Q: The target is a y4mF family transcriptional regulator from Pseudomonadaceae.

Target sequence: MTPEQCAAARALLRWDQATLAEHAGVTRQTISSFERGARTLHPASHDGVEAAFIAAGVEFVENRGVILAKEEE

Starting antibody Fv, with heavy (H:) and light (L:) chains each numbered sequentially: VH: QVQLQQPGAELVKPGASVKLSCKASGYTFTDRNMHWVKQRPGHGLEWIGEIDPEYGETNYNEKIQKKATLTADKSSSTAFMQLSSLTSEDSAVYYCARSYPKNLIYVWGAGTTVTVSS VL: DILLTQSPAILSVSPGERVSFSCRASQSVGAFLHWYQQRTNGSPRLLIKYAKFSVSGIPSRFSGSGSGTDFTLSINSVESEDIANYYCQQNRQLPYTFGSGTKLEIK

Here is the predicted structure of the unmutated complex.
């Protein structure tokens, strides 16, 4: 997951950085620093952020895109 | 509603093959992966593999890849698992389970009980 | 392969008690750990996804916590319908693996 994918996934879900941080179990500053490209995420934080997005229905496409999965029928 | 229909039982002889079916309804069959899981008494749950029914792409558990071949038929919305060279160790309940979206095993069939006996 | 070890094998509690199920991974699975319930003669049912997230249709008394290698499923007030086996499962890497299971019994 790239910083750009993280920001795009948040936009798809209409989440601000604080909301993502809460779901991912990290600080808002951690999300902000990652999205600006100022810092990388530690593996545990990266996994937590990805898991929060995937649980909400986001799919990551390689390193270039994000999609919101079709809702459960 | 989402349903995965499996036959209740299959009785087969050692050395034979069996093709287990899993008919999906209530969703677009090609939008989700189908997973297969084995359950033997006393051995818990064992992931066999998965198939992407849109493209036919598969992932297998290496320990049991020699036994199982996963296929999908888009026109009938049916996933299949063929088990070959059956032994008593293959006697188990076999579940199909639909993912959400691709990697989370979510909706399960009722399972097919396979009994391998002479 | 990632080994998931569940302890204890059997939990026996009274109705209304809080109960916790443990799952330990042989290497980190991050948050990619899920919990299933299987009643006698039933199919598994997803209870908690990605360590802590709720699943539609699952009673709110079920919750999950943990990350990395140590995970907990909790029921804050056990009901008789909760008699079942409980399994953890990881999808962090192939092959996906299940835990050994914990049986919940009600006194």
């Amino acid at each position: 997951m790239t910083p750009e994918q993280c920001a795009a996934a948040r936009a798809l879900l209409r989440w601000d950085q604080a909301t993502l941080a809460e779901h991912a179990g990290v600080t808002r500053q951690t999300i902000s620093s990652f999205e600006r490209g100022a810092r990388t995420l530690h593996p545990a934080s990266h996994d937590g952020v990805e898991a929060a997005f995937i649980a909400a229905g986001v799919e990551f496409v390689e390193n270039r895109g994000v999609i919101l999965a079709k809702e459960e029928e | 509603q989402v349903q995965l229909q499996q036959p209740g039982a299959e009785l087969v002889k050692p050395g034979a093959s069996v093709k287990l079916s899993c008919k999906a309804s209530g969703y677009t069959f090609t939008d989700r992966n189908m997973h297969w899981v084995k359950q033997r008494p006393g051995h818990g749950l064992e992931w066999i593999g998965e198939i992407d029914p849109e493209y036919g792409e598969t992932n297998y558990n290496e320990k049991i890849q020699k036994k199982a071949t996963l296929t999908a038929d888009k026109s009938s919305s049916t996933a299949f698992m063929q088990l070959s060279s059956l032994t008593s160790e293959d006697s188990a309940v076999y579940y199909c389970a639909r993912s959400y979206p691709k990697n989370l095993i979510y909706v399960w069939g009722a399972g097919t009980t396979v009994t391998v006996s002479s | 392969d990632i080994l998931l070890t569940q302890s204890p094998a059997i939990l026996s509690v009274s109705p209304g008690e809080r109960v916790s199920f443990s799952c330990r991974a042989s290497q980190s699975v991050g948050a990619f750990l899920h919990w299933y319930q299987q009643r006698t003669n039933g199919s598994p049912r997803l209870l908690i996804k990605y360590a802590k997230f709720s699943v539609s249709g699952i009673p709110s008394r079920f919750s999950g916590s943990g990350s990395g290698t140590d995970f907990t499923l909790s029921i804050n007030s056990v009901e008789s319908e909760d008699i079942a086996n409980y399994y953890c499962q990881q999808n962090r890497q192939l092959p996906y693996t299940f835990g050994s299971g914990t049986k919940l019994e009600i006194k």

A: All structures and binding effects described here are computed, and none is measured.

Q: What does the swap H:R98H do?

A: Computed binding goes down sharply. H:Arg98, in CDR-H3, forms a salt bridge with the target's Glu72, whereas the histidine candidate cannot be placed reliably. Histidine is shorter and mostly neutral, so it probably cannot sustain that pairing.

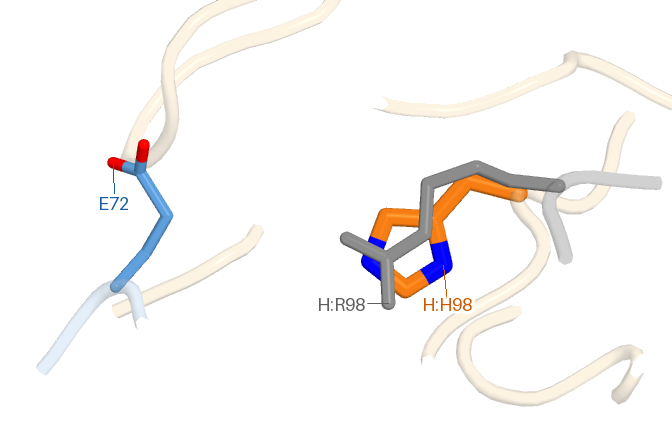
H:R98H beside the target's Glu72, with the old side chain gray, the new one orange and target residues blue. Dashes in these pictures mark polar contacts in a single prediction; the text follows the consensus of the predictions, so the two can differ.

Q: How does H:R32Y/H:Y106R/L:A31L fare?

A: It is predicted to impair binding severely, and its placement is uncertain. In the starting design, H:Arg32 in CDR-H1 hydrogen-bonds to the backbone of target Lys70, H:Tyr106 has no lasting contact, and L:Ala31 only grazes target Asp47 and Ala51. Losing the hydrogen bond could matter, but the three effects cannot be separated.

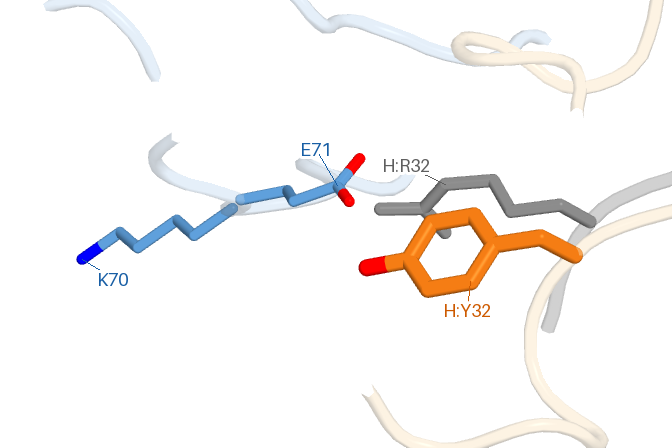
H:R32Y near target Lys70 and Glu71.

Q: What about L:Y50W, in CDR-L2?

A: Computed binding falls steeply. L:Tyr50 rests against Ala51, Ile54 and Ala55, a nonpolar patch on a target helix. Tryptophan gives no dependable arrangement, perhaps because its double ring is too bulky for this spot.

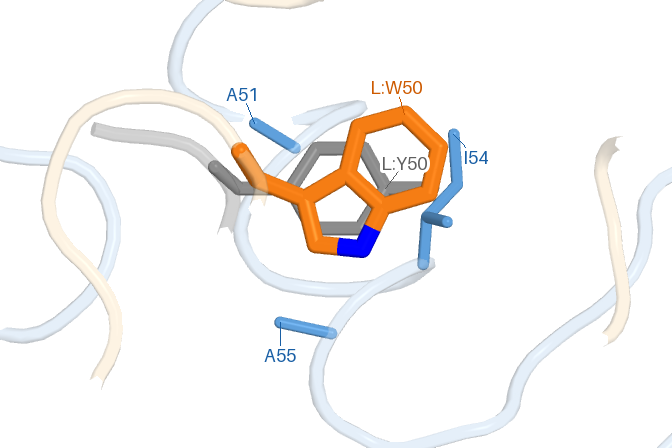
L:Y50W with target Ala51, Ile54 and Ala55.

Q: And H:Y100L, in CDR-H3?

A: This swap is predicted to impair binding greatly. H:Tyr100 lies against Glu72 in the target's C-terminal tail, and with leucine the complex is poorly defined. A flat ring may support that stretch of chain better than a branched side chain can.

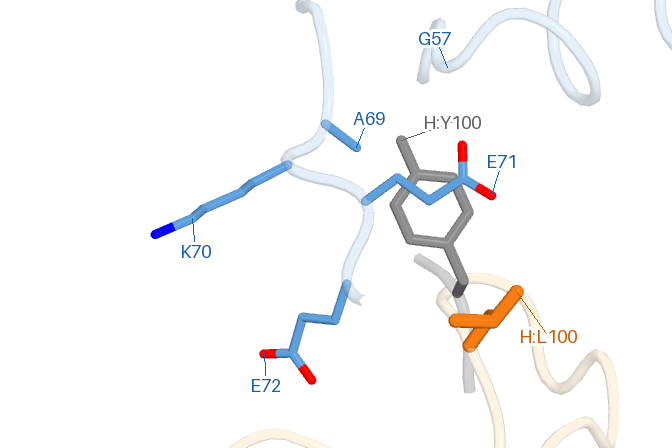
H:Y100L near target Gly57 and Ala69 through Glu72.

Q: What happens with H:G26A/H:Y106G/L:R92E?

A: Computed binding drops a long way, with no trustworthy binding geometry. Neither heavy-chain position holds a steady contact beforehand, but L:Arg92 in CDR-L3 pairs with target Asp47. Glutamate would put like charges together, a plausible cause, though exchanging glycines could also alter the loops.

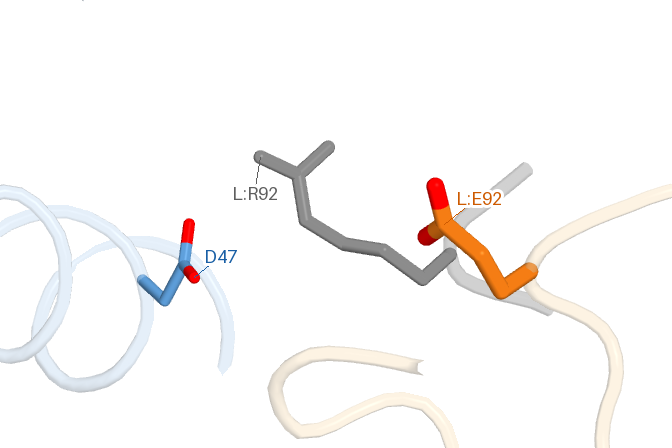
L:R92E opposite target Asp47.

Q: How does L:F53L compare with the starting design?

A: It is predicted to impair binding markedly. L:Phe53, in CDR-L2, covers the target's His23, Ala52 and Ala55. The leucine candidate has no clear placement, which suggests that spanning these residues takes a broad ring as well as nonpolar character.

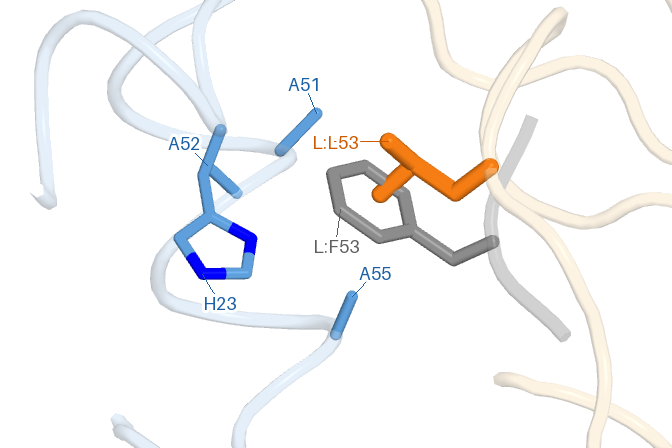
L:F53L with target His23, Ala51, Ala52 and Ala55.

Q: What comes of L:Y50R/L:R92H?

A: There is a large fall in computed binding, and the fit is unresolved. Arginine brings a charge to the position facing target Ala51, Ile54 and Ala55, while histidine replaces the salt-bridge partner of target Asp47. Either could be responsible.

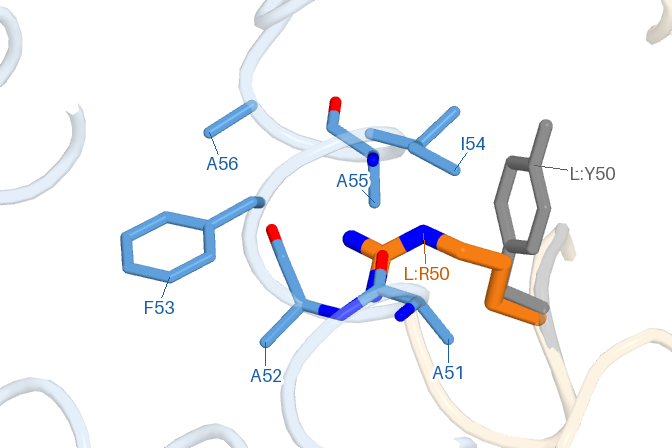
L:Y50R, overlaid on the earlier design's pose, beside target Ala51 through Ala56.

Q: And H:Y27L/L:Y50K?

A: The pair is predicted to impair binding heavily, with no reliable model of the complex. H:Tyr27 only brushes target Glu73, so suspicion falls more on trading the ring of L:Tyr50 for a charge at the nonpolar patch. An effect on the shape of CDR-H1 remains possible.

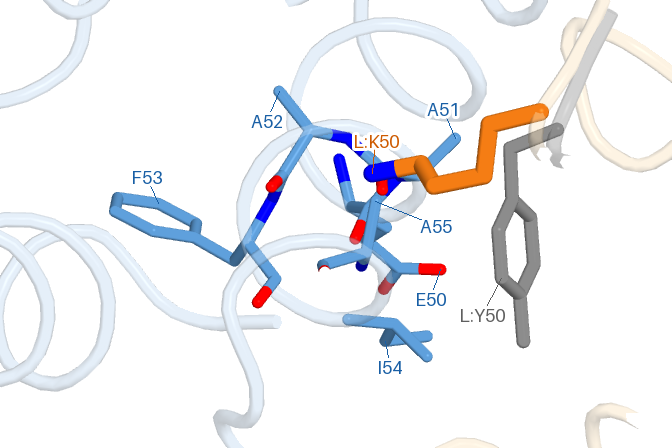
L:Y50K, overlaid on the earlier design's pose, beside target Glu50 through Ala55.

Q: What does H:R98Y do?

A: Computed binding goes far down, and where the antibody sits is unclear. Tyrosine can donate a hydrogen bond but cannot replace the salt bridge from H:Arg98 to target Glu72. Together with the histidine result, this points to a need for positive charge here.

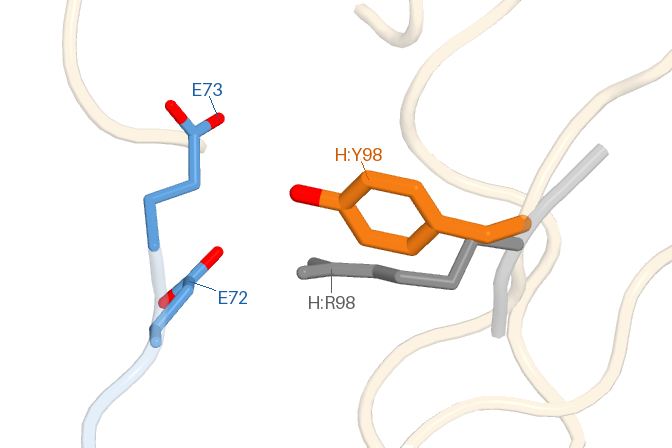
H:R98Y near target Glu72 and Glu73.

Q: How about L:K49R/L:F53M?

A: This candidate is predicted to impair binding. At framework position L:49, arginine keeps lysine's hydrogen bond to the backbone of target Ala55 but loses the close packing there. L:Met53 still touches target Ala52 and Ala55 but misses His23, and L:Lys52 loses its hydrogen bond to that histidine's backbone. The thinner contact may explain the result, though neither swap is isolated.

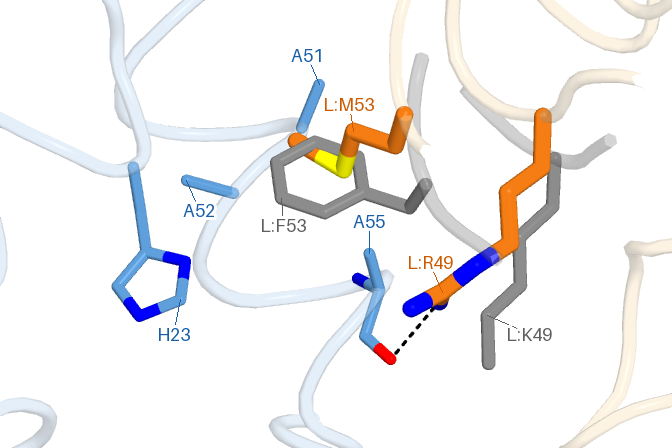
L:F53M and L:K49R with target His23, Ala51, Ala52 and Ala55.

Q: What is the result of H:Y100F/L:F32W?

A: Computed binding goes up, making this the best design so far. Without the hydroxyl, H:Phe100 lies along target Ala69, Lys70 and Glu71 instead of Glu72. In CDR-L1, L:Trp32 meets target Asp47 and Glu50, where phenylalanine met Asp47 and Ile54. H:Arg32 gains a salt bridge to target Glu59, while H:Asp31 loses one to Lys70. Broader contact with the tail may help, but the credit belongs to the pair, and both carry forward.

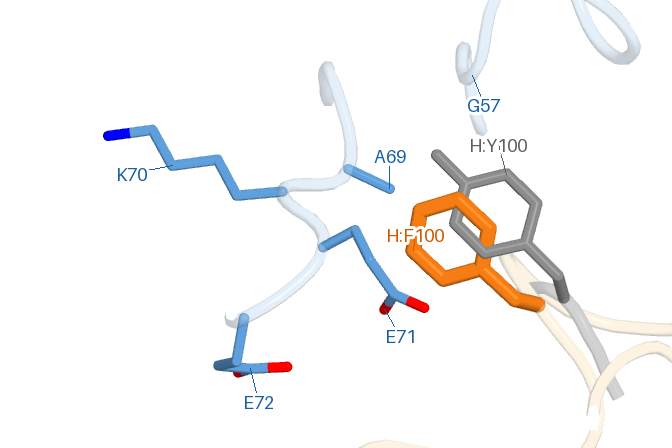
H:Y100F with target Gly57 and Ala69 through Glu72.

Q: On that background, what does H:R98K/H:F100W/L:Y50F do?

A: It is predicted to improve binding, and all three swaps join the best design so far. H:Lys98 keeps the positive charge and pairs with target Glu72, where the arginine had shifted to Glu71. H:Trp100 reaches target Ala56 and Gly57 as well as Lys70 and Glu71, and hydrogen-bonds to the backbone of Ala69 and Lys70. L:Phe50 covers the same helix patch as tyrosine did.

Nearby, H:Arg32 gives up target Glu59 for Glu72 and the Lys70 backbone, and H:Val2 also meets Glu72. The tail appears more thoroughly held, though each swap's share is unknown.

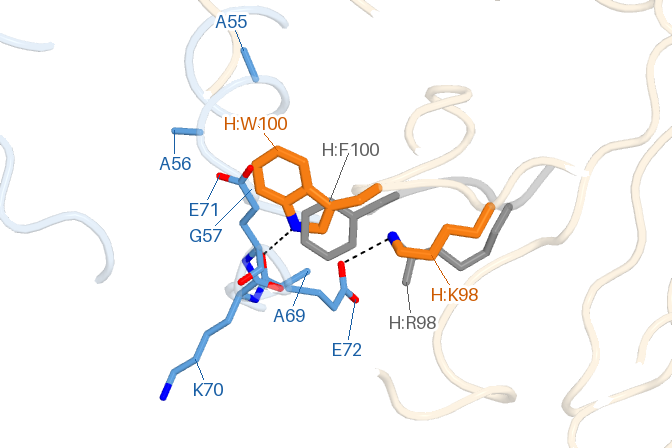
H:F100W and H:R98K with target Ala55 through Gly57 and Ala69 through Glu72.

Q: What follows from H:R32G?

A: Computed binding plunges, and no convincing arrangement emerges. Glycine removes the side chain that links to both the backbone of target Lys70 and the charge of Glu72. As a lone swap, it suggests that H:Arg32 is an important anchor, although added loop flexibility could contribute.

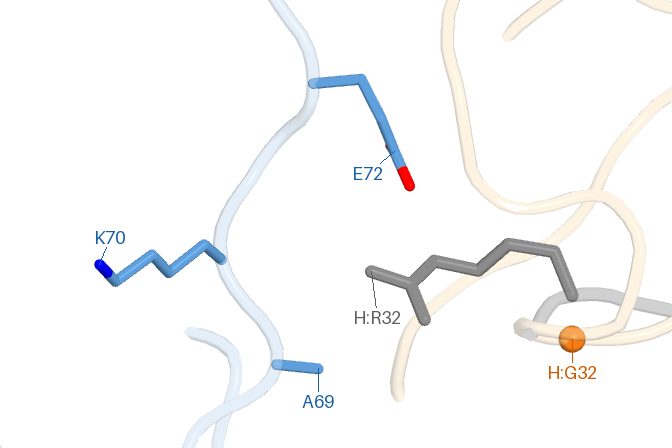
H:R32G, overlaid on the earlier design's pose, near target Ala69, Lys70 and Glu72.

Q: How does L:G30Y/L:F50M/L:S56T fare?

A: Computed binding goes down. L:Tyr30 presses against target Asp47, which glycine hardly reached. L:Met50 keeps the helix contacts, and L:Thr56 keeps serine's hydrogen bond to target Glu71. However, Asp47 loses both its salt bridge with L:Arg92 and its contact with L:Trp32, and H:Pro101 leaves target Ile54. New contacts from L:Trp32 to target Ile54 and L:Phe53 to Ala51 apparently do not compensate. The tyrosine may be crowding out better partners for Asp47.

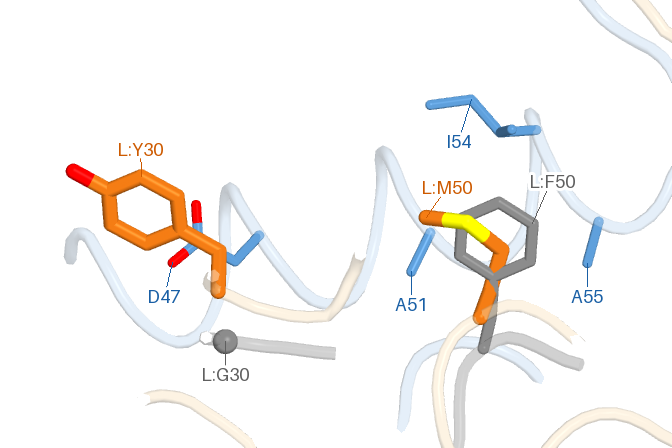
L:F50M and L:G30Y with target Asp47, Ala51, Ile54 and Ala55.

Q: And H:W100R?

A: It is predicted to impair binding drastically, leaving the complex ill-defined. H:Trp100 spans target Ala56, Gly57 and the tail, and hydrogen-bonds to the tail's backbone. Arginine might seem suited to the nearby glutamates, but as with leucine, the missing aromatic ring probably matters more.

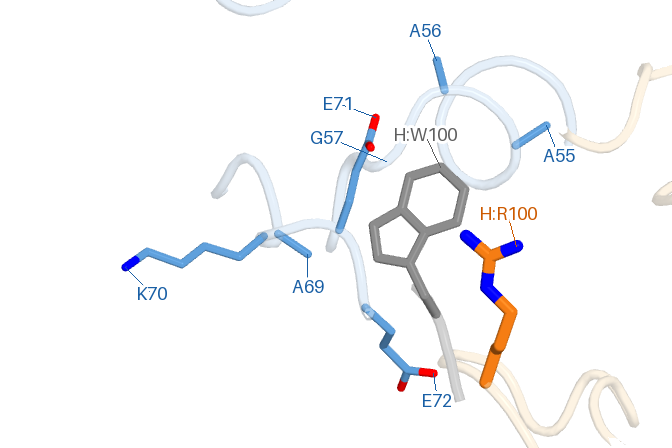
H:W100R with target Ala55 through Gly57 and Ala69 through Glu72.

Q: What about H:R32Q/L:S56L?

A: Computed binding is much lower. H:Gln32 makes no lasting contact, so arginine's links to target Lys70 and Glu72 vanish. L:Leu56 touches target Glu73 in place of serine's hydrogen bond to Glu71. H:Tyr27 and H:Tyr106 also lose their packing against the tail. Given the glycine result, the missing arginine is the likelier cause.

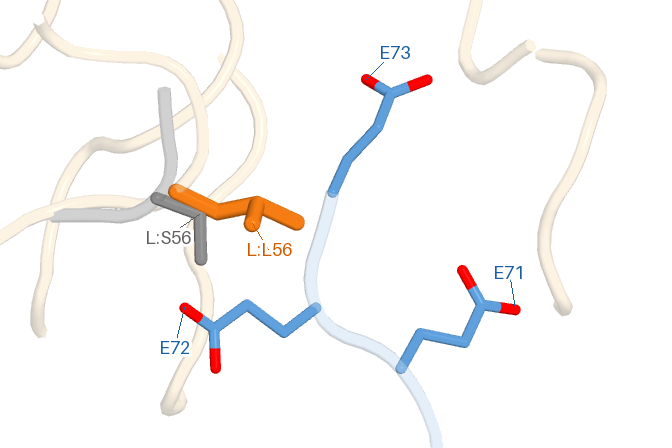
L:S56L near target Glu71, Glu72 and Glu73.

Q: What does H:Y106N do, in CDR-H3?

A: This swap is predicted to improve binding and is kept in the best design so far. By this stage H:Tyr106 lies against target Glu71 and hydrogen-bonds to it, whereas asparagine only skims Glu72. H:Lys102 gains a contact with target Glu59. A smaller residue might let the loop settle differently, but the contacts do not clearly explain the gain.

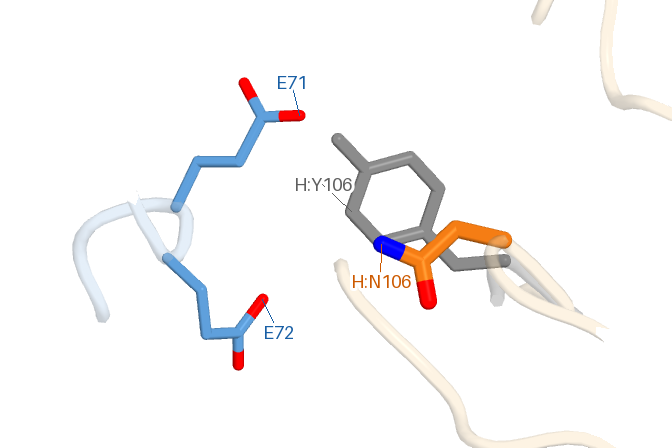
H:Y106N near target Glu71 and Glu72.

Q: How does H:P101I/L:G30S/L:S56I compare?

A: It is predicted to impair binding. In CDR-H3, H:Ile101 keeps proline's contacts with target Ile54 and Gly57 but trades Ala55 for Glu59. L:Ser30 adds a hydrogen bond to target Asp47. L:Ile56 touches target Glu71 and Glu73 and bonds to Glu71 through backbone, where serine now makes little contact.

H:Lys102 and H:Asn106 gain contacts too, but H:Arg32 abandons target Lys70 and Glu72 for Glu59, and H:Tyr27 leaves Glu72. Loosening that anchor may outweigh the additions, though no single swap can be blamed.

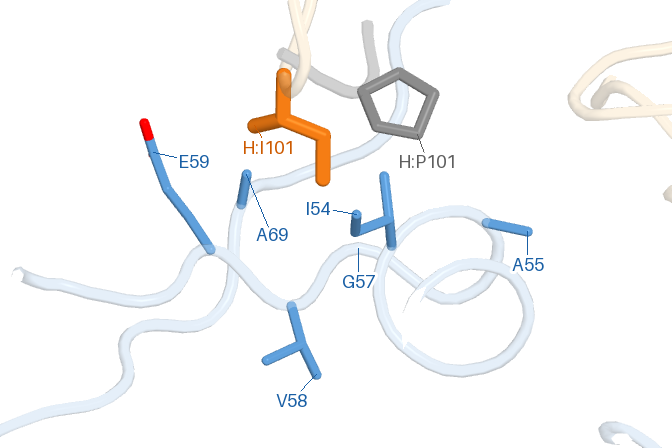
H:P101I with target Ile54, Ala55, Gly57 through Glu59, and Ala69.

Q: Which design is best overall?

A: The one carrying H:R98K/H:Y100W/H:Y106N/L:F32W/L:Y50F. Its computed binding is far above that of the starting design, and its interface is predicted with confidence.

Final sequence: VH: QVQLQQPGAELVKPGASVKLSCKASGYTFTDRNMHWVKQRPGHGLEWIGEIDPEYGETNYNEKIQKKATLTADKSSSTAFMQLSSLTSEDSAVYYCAKSWPKNLINVWGAGTTVTVSS VL: DILLTQSPAILSVSPGERVSFSCRASQSVGAWLHWYQQRTNGSPRLLIKFAKFSVSGIPSRFSGSGSGTDFTLSINSVESEDIANYYCQQNRQLPYTFGSGTKLEIK

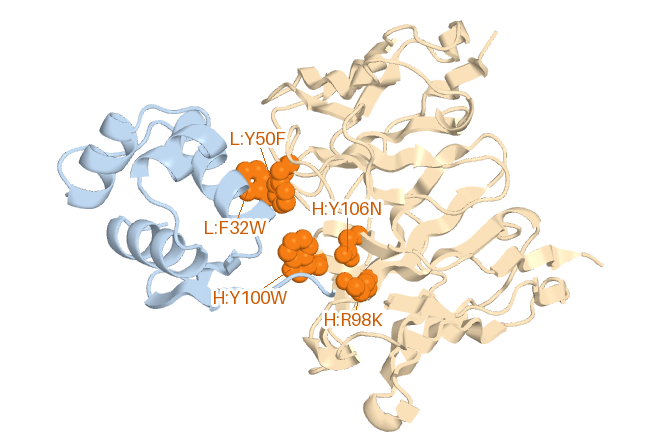
The whole final complex, with the target pale blue, the binder pale orange and side chains that differ from the start as orange spheres.

Q: What does this target want from a binder?

A: At the target's tail, the predictions favor long, positively charged side chains around Glu72, supplied by H:Arg32 and H:Lys98. They also favor an aromatic ring at H:100, where tryptophan joins the tail to target Ala56 and Gly57, with H:Pro101 alongside. Asparagine is preferred to tyrosine at H:106 despite making less contact.

On the target's helix, they favor single aromatic rings at L:50 and L:53 over the patch formed by Ala51, Ala52, Ile54 and Ala55. The best design surrounds these with L:Trp32, backbone hydrogen bonds from L:Lys49 and L:Lys52, and a positive L:Arg92 facing target Asp47.

The clearest things to avoid, judging from single swaps, are loss of charge at H:32 or H:98, leucine or arginine at H:100, tryptophan at L:50 and leucine at L:53. Combined swaps argue more tentatively against charge at L:50, bulk at L:30 and replacing L:Arg92. Extra contacts that come at the expense of the existing anchors tend to lower predicted binding.